# Fitting a minibinder to a HAD family hydrolase

How does a small protein cover an oily patch with charges scattered along its rim? That is the problem posed by this site on a HAD family hydrolase from Burkholderiaceae. A helix displays I133, F138, M140 and L144 among the charged E134, D136 and R143, with a strand running nearby. Burying the nonpolar groups is favorable, but any charge that loses its water needs a new partner.

The target sequence: MFDMDGTLLLPDRRPVSLLEVAGSQGLVVVGVGRGGERGFQMVHRFHDAGERLAADGIHLAFVYPRESARHVMDPISVASARFRHHPRLLLDVDGCCFAQGVSPRLLRAVYLGDEMKRLAGLDIDVRNAAWDIEFDAFLMACRLAPSY

The starting binder, 65 residues in three helices: MSEEEEFDEKMMQVLKFKYREARRRGLSDEDIRRKLDSFVRSMGVPPELRRRLEAIKERLLRENR

The predicted pose of the binder on its target:
Amino acid sequence: MFDMDGTLLLPDRRPVSLLEVAGSQGLVVVGVGRGGERGFQMVHRFHDAGERLAADGIHLAFVYPRESARHVMDPISVASARFRHHPRLLLDVDGCCFAQGVSPRLLRAVYLGDEMKRLAGLDIDVRNAAWDIEFDAFLMACRLAPSY
Amino acid sequence: MSEEEEFDEKMMQVLKFKYREARRRGLSDEDIRRKLDSFVRSMGVPPELRRRLEAIKERLLRENR
């Protein structure tokens, strides 16, 4: 269950809600666990996929749990500085997402479509050698899901 | 190429990778099917896409057995 009005923080500490970051055709919310660099790596790796989704009105957001505040907002970190103005790398300070929490080794993704209806979902263990191609295939499924 | 065809090709690629990894680990045919079934179920997609993914899985299993 998602709290669409709950507060998340952008890397520059501006507050936003999931509704505010969603696109016209919805939002893919990806919980990246407590790993410090994983969210930044995902943003880099899936930038083009995110742009293709955005062209279809579907925004892609990567969400860190509140325990990761130092990793996301550390003023000394070069990686954090590069993403300080990223519009959809989010810190979930209020627990708005993934009520069961997000394991450090689990990539949890949910596509919330029109009226925030769950249209697709995937849990991936990132130790799986195929995790990146599975996630890429999941994003392709998200582009098709509204048609069904 | 249509988006459905692109989806089919991407999903076949994923399933082939998982099949080859399981075969390399020496898993039985039944264990391989269980792993592929588990992956297909983990993709929480609309029923029509699930049916399409199931068909791709069965085609892979048939062609390699």

Below, residues numbered up to 65 are the binder's, and higher numbers are the target's. Each variant is built on the best design so far, the template, and compared with it. Every structure and effect here is computed, not measured.

1. L27 sits in a loop with no lasting target contact. Is predicted binding impaired by L27->I? No, it's preserved. Isoleucine also stays clear of the target, which probably explains the indifference. The template is unchanged.

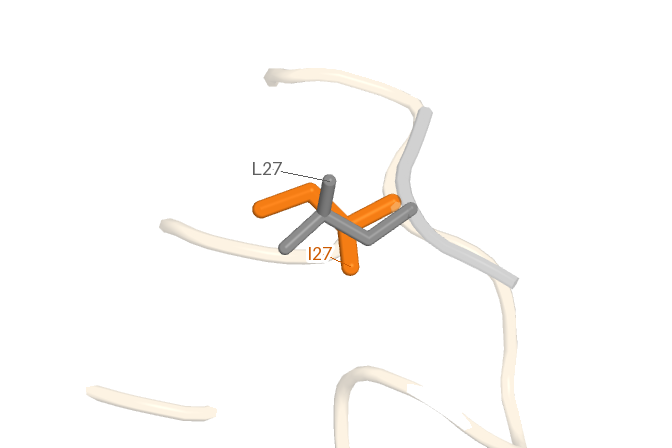
L27->I, with no target residue near enough to draw; close-ups show old side chains in gray, new ones in orange and target residues in blue. These views use one predicted model apiece and draw its polar contacts as dashes; a bond that most other predictions lack is treated as absent in the text.

2. R52, in helix 3, has no steady partner on the target. If the binder carried R52->F, would its predicted binding get stronger? Yes, it would. The ring only grazes Y148, while elsewhere F39 gains L122 and M43 loses it. The benefit may be indirect, through a slight reseating of the binder. This becomes the template.

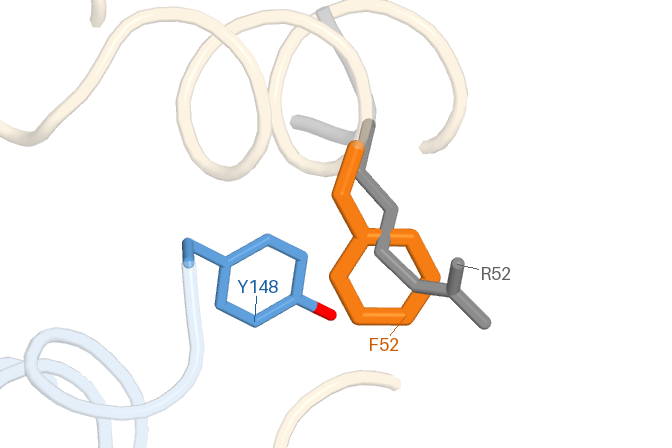
R52->F beside target Y148.

3. K10, in helix 1, forms a salt bridge with D136 and lies against A137 and M140. M43, in helix 2, touches F138 and makes a backbone hydrogen bond with G121. Do K10->W and M43->I together improve predicted binding? No, they make it far worse, leaving no reliable placement. Losing the salt bridge could hurt, as could a branched side chain crowding the helix, but the two can't be separated.

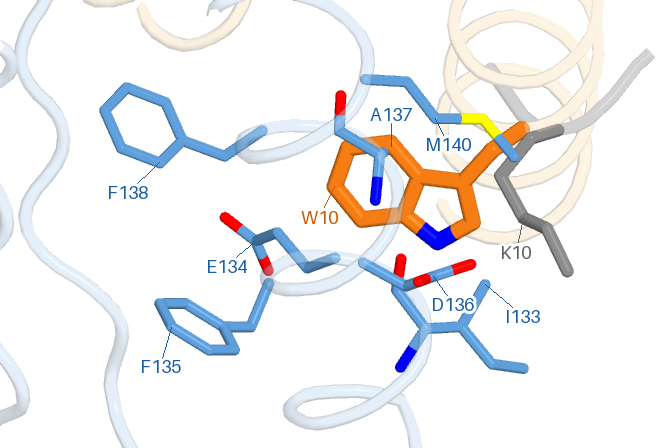
K10->W laid onto the template's pose, near target D136, A137 and M140.

4. F39, in helix 2, rests on L122 and E134. With F39->R, would the modelled binder hold on more firmly? No, much less firmly, and its position becomes uncertain. Arginine could in principle pair with E134, but it seems a poor replacement for a flat ring against L122.

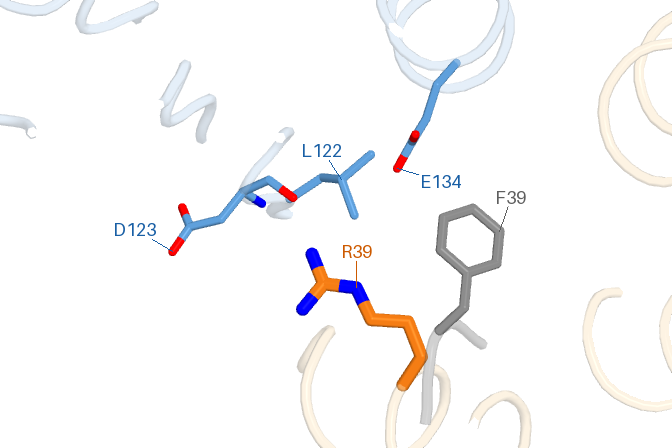
F39->R laid onto the template's pose, with target L122, D123 and E134.

5. K18, in helix 1, forms a salt bridge with E134. Is this binder improved by K18->A? It appears not; predicted binding worsens sharply, with no dependable arrangement. Alanine has neither charge nor reach, so E134 probably sits at the interface short of a partner.

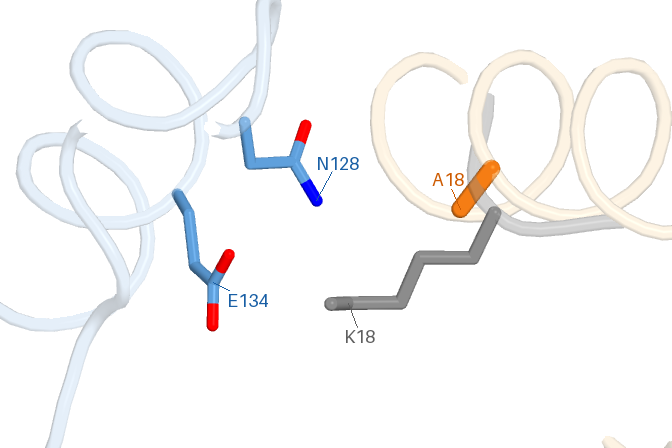
K18->A laid onto the template's pose, with target N128 and E134.

6. S42, in helix 2, just brushes R118, G121 and L122. Is predicted binding impaired by S42->I? Yes, severely, and no convincing complex emerges. Isoleucine branches right beside the backbone, which may be awkward where this helix approaches the target's strand.

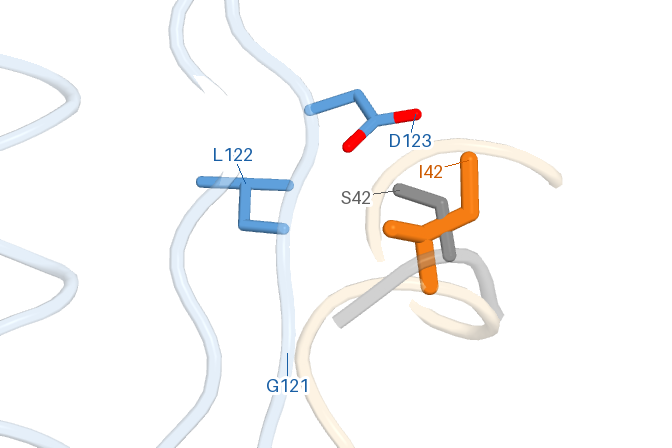
S42->I laid onto the template's pose, with target G121, L122 and D123.

7. M43 still touches F138 and bonds to the G121 backbone. If the binder carried M43->L, would its predicted binding get stronger? No, it would stay about the same. Leucine gives up F138 but keeps the hydrogen bond, suggesting that the F138 contact is dispensable. The template keeps methionine.

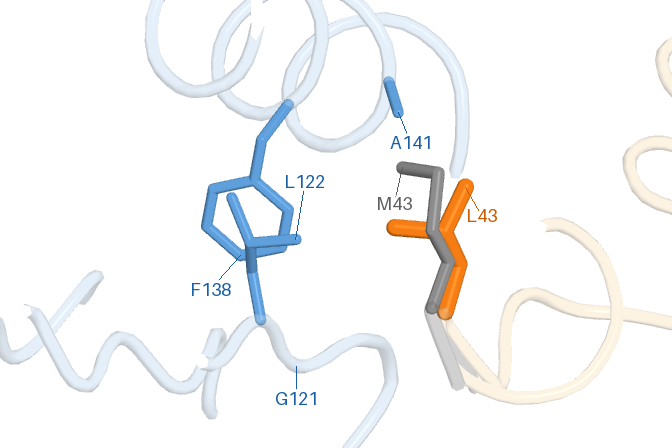
M43->L with target G121, L122, F138 and A141.

8. Back at F39, the ring lies against L122 and E134. Does F39->L improve predicted binding? No, it makes it far worse, and the binder finds no settled position. Leucine is oily too, so the broad aromatic shape seems to matter beyond hydrophobicity.

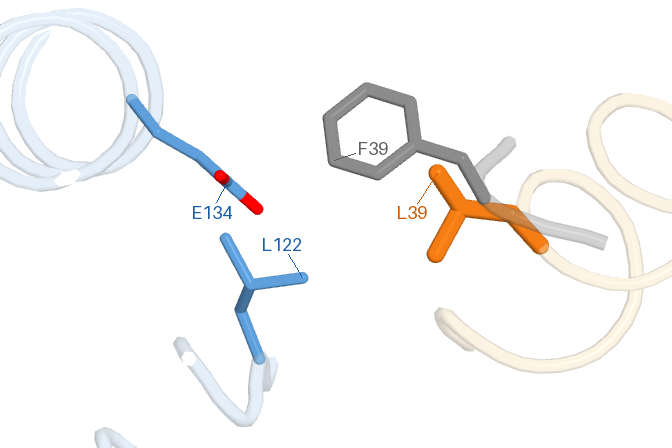
F39->L laid onto the template's pose, with target L122 and E134.

9. F17, in helix 1, touches the loop residues A129 and A130, while F39 covers L122 and E134. With both F17->Y and F39->Y, would the modelled binder hold on more firmly? Yes, more firmly. Both rings keep their contacts. Y17 also reaches N128 and hydrogen-bonds to the A129 backbone, and Y39 hydrogen-bonds to E134. The hydroxyls plausibly satisfy polar groups at the rim, though neither earns the credit alone. Both join the template.

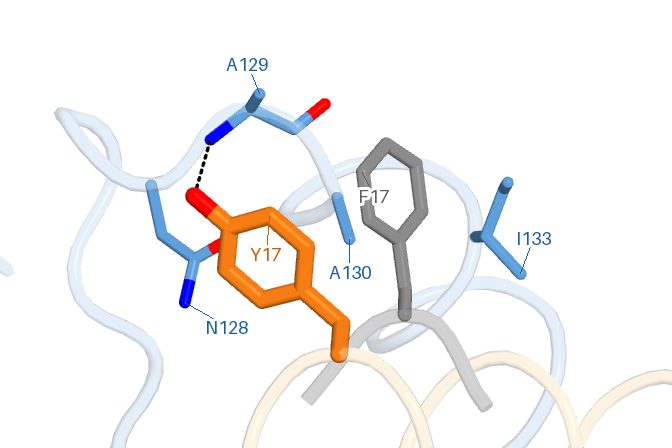
F17->Y with target N128, A129, A130 and I133.

10. In helix 1, E4 hydrogen-bonds to Y148 and V14 nestles against I133 and E134. Is this binder improved by E4->A plus V14->Q? It appears not; predicted binding falls steeply, without a trustworthy placement. One substitution removes a hydrogen bond and the other puts a polar amide against oily I133. Either could be responsible.

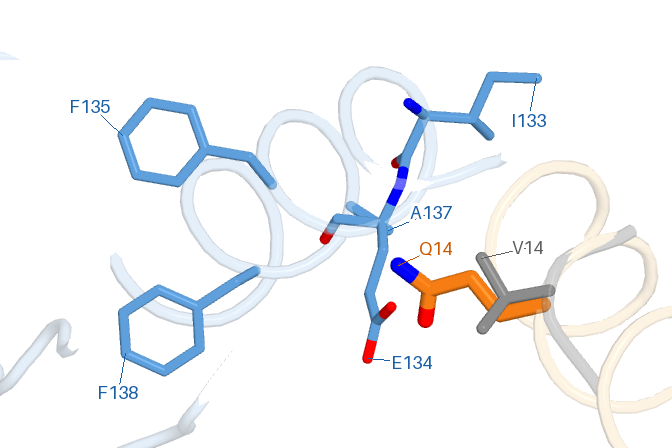
V14->Q laid onto the template's pose, near target I133, E134 and A137.

11. E3, near the start of helix 1, forms a salt bridge with R143. Is predicted binding impaired by E3->L? Not at all; it's enhanced. Leucine settles against M140, R143 and L144. An exposed salt bridge competes with water, so covering this largely nonpolar surface is probably worth more. L3 joins the template.

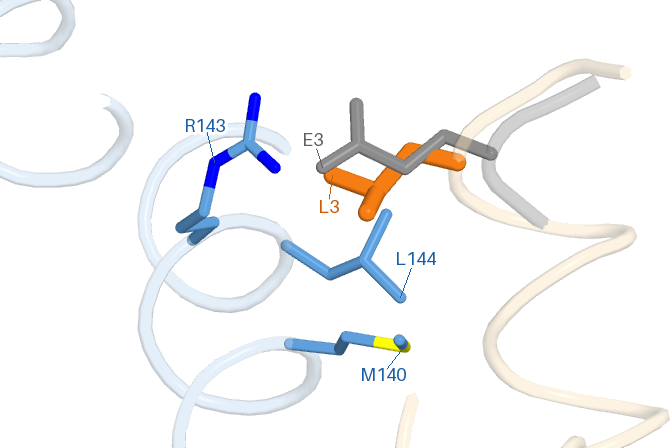
E3->L with target M140, R143 and L144.

12. E4 now touches L144, and its helix 1 neighbor F7 lies across M140, A141 and L144. If the binder carried E4->F and F7->W, would its predicted binding get stronger? No, it would weaken instead. Both keep their contacts and W7 adds A137, but the K18 salt bridge and the Y17 hydrogen bond disappear. The combined bulk may nudge helix 1 out of position.

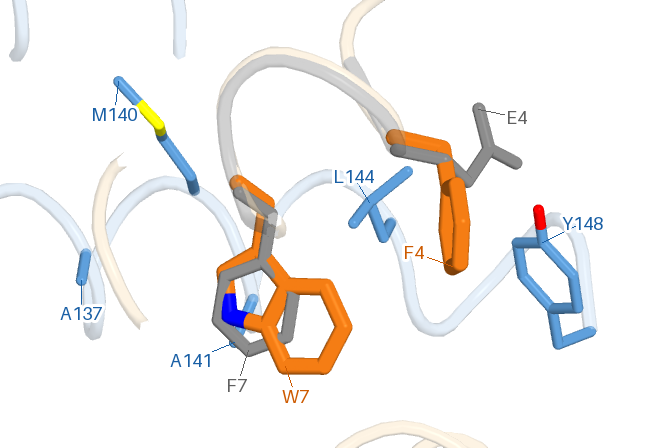
E4->F and F7->W with target A137, M140, A141, L144 and Y148.

13. L49, in helix 3, fits among A141, L144, A145 and Y148. Does L49->I improve predicted binding? No, it makes it worse. Isoleucine touches the same four residues, so the contacts don't explain the loss. Its shape may fit less well, or suit the helix less.

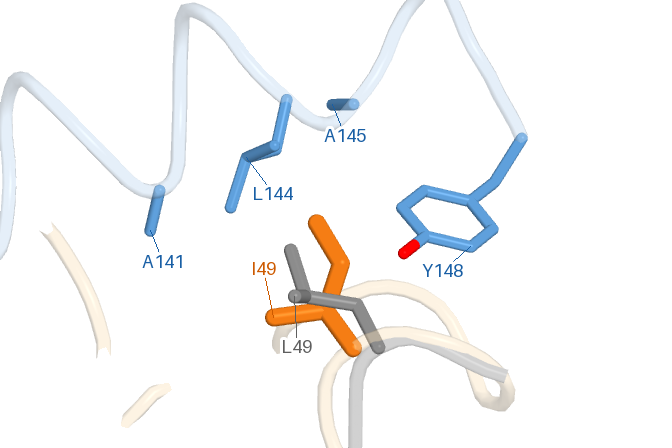
L49->I with target A141, L144, A145 and Y148.

14. V45, in the loop before helix 3, skims L119 and A120, while L49 has its four neighbors on the target helix. With V45->A and L49->Y, would the modelled binder hold on more firmly? No, far less firmly. A45 only brushes L119, Y49 retains just A141, and M43 loses its backbone bond. Tyrosine may fit this hollow badly, though the pair alone can't show that.

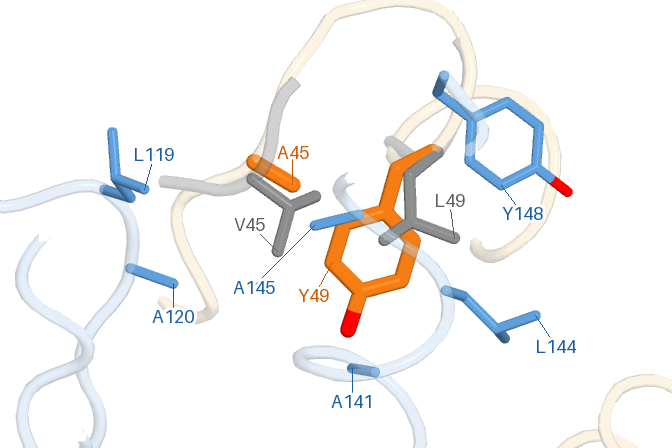
V45->A and L49->Y with target L119, A120, A141, L144, A145 and Y148.

15. S42 makes only glancing contact with R118, G121 and L122. Is this binder improved by S42->Y? It appears not; predicted binding hardly changes. Y42 leans on L122 and forms a hydrogen bond with R118 involving the backbone, for no net gain. Since a large ring is tolerated, isoleucine's trouble here was probably shape rather than size. Serine stays.

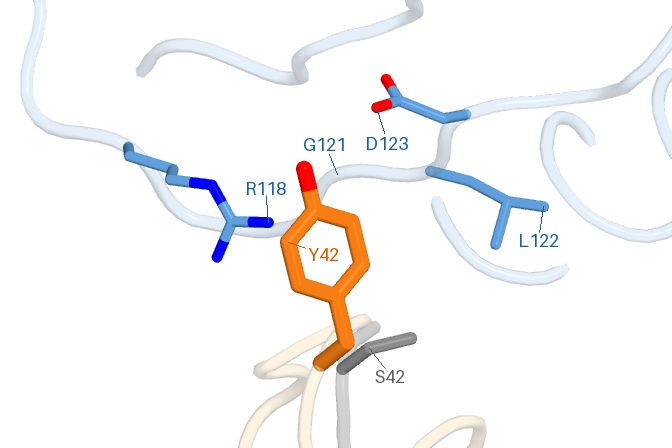
S42->Y with target R118, G121, L122 and D123.

16. V45 lightly touches L119 and A120. Is predicted binding impaired by V45->A alone? Yes, impaired. A45 gains packing and a backbone hydrogen bond with L119, but L49 loses L144 and Y17 trades its A129 bond for one to N128. Valine may help position the loop and the helices around it. The loss is smaller than in variant 14, suggesting that L49->Y added harm there.

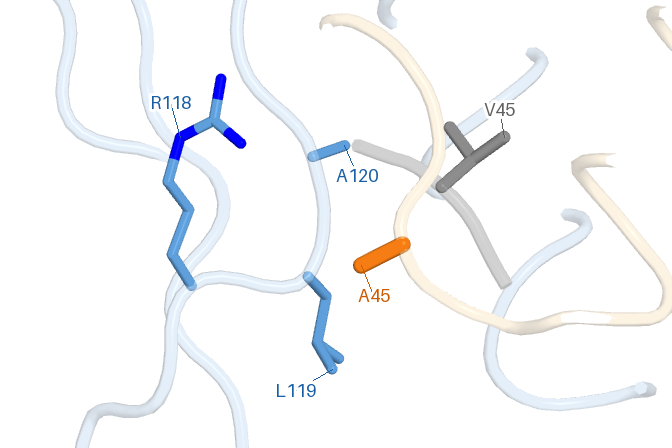
V45->A with target R118, L119 and A120.

17. G44, in the same loop, is just within reach of L119 and A120. If the binder carried G44->D, would its predicted binding get stronger? No, it would stay about level. D44 gains a salt bridge with R118 and a backbone bond with G121, while Y17 loses its A129 bond and Y39 leaves L122. The gains and losses seem to cancel, and glycine stays.

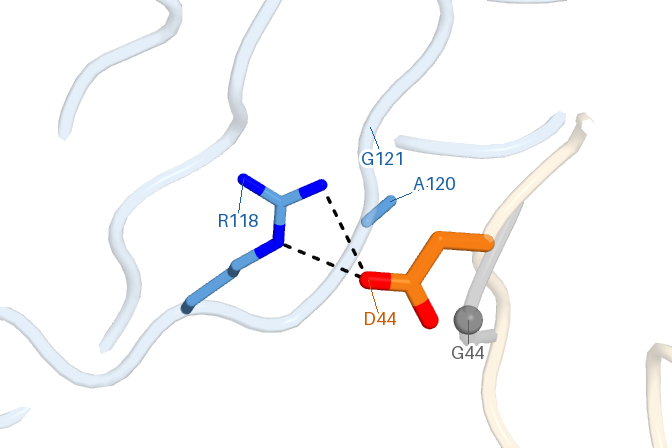
G44->D with target R118, A120 and G121.

18. L3 covers M140, R143 and L144, and L49 sits among A141, L144, A145 and Y148. Do L3->P and L49->S improve predicted binding? No, they make it far worse, with no credible docked structure. Removing both leucines likely uncovers the patch around L144, and proline may disturb helix 1, but their shares are unknown.

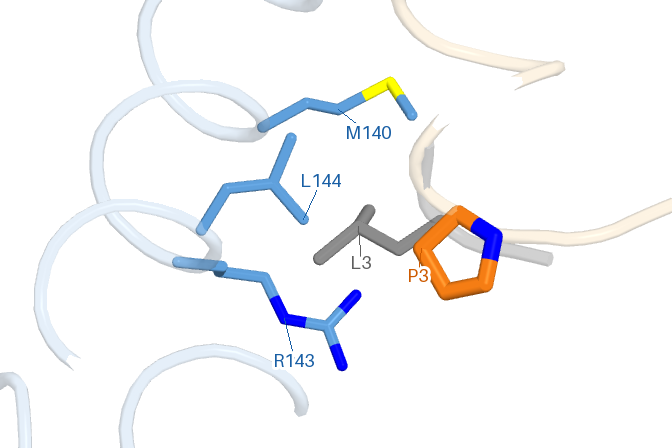
L3->P laid onto the template's pose, with target M140, R143 and L144.

The best design is variant 11, carrying E3->L, F17->Y, F39->Y and R52->F. Its interface is confidently modelled, and it is predicted to bind far better than the starting binder.

The final sequence: MSLEEEFDEKMMQVLKYKYREARRRGLSDEDIRRKLDSYVRSMGVPPELRRFLEAIKERLLRENR

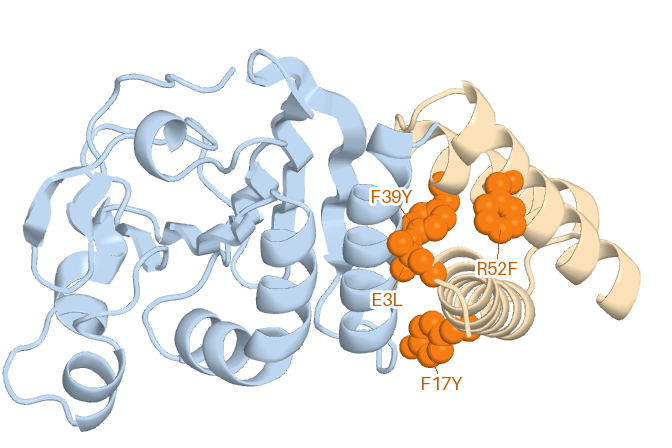
The final complex, with the target pale blue, the binder pale orange and side chains that differ from the start as orange spheres.

What does this target want? The predictions favor well-fitted nonpolar side chains along its helix: L3, F7 and L49 around M140, A141 and L144, with V14 against I133. They favor polar partners at the rim, above all K18 for E134, and the best design also retains K10 for D136. Position 39 appears to need an aromatic ring, and tyrosines at 17 and 39 together add hydrogen bonds while keeping their packing. Phenylalanine is preferred to arginine at 52, and valine to alanine at 45, though both touch the target only lightly.

The predictions discourage isoleucine at 42 or 49, arginine or leucine at 39, stripping the charge from 18, and enlarging 4 and 7 together. Extra contacts with the strand through 42 or 44 bring no net benefit.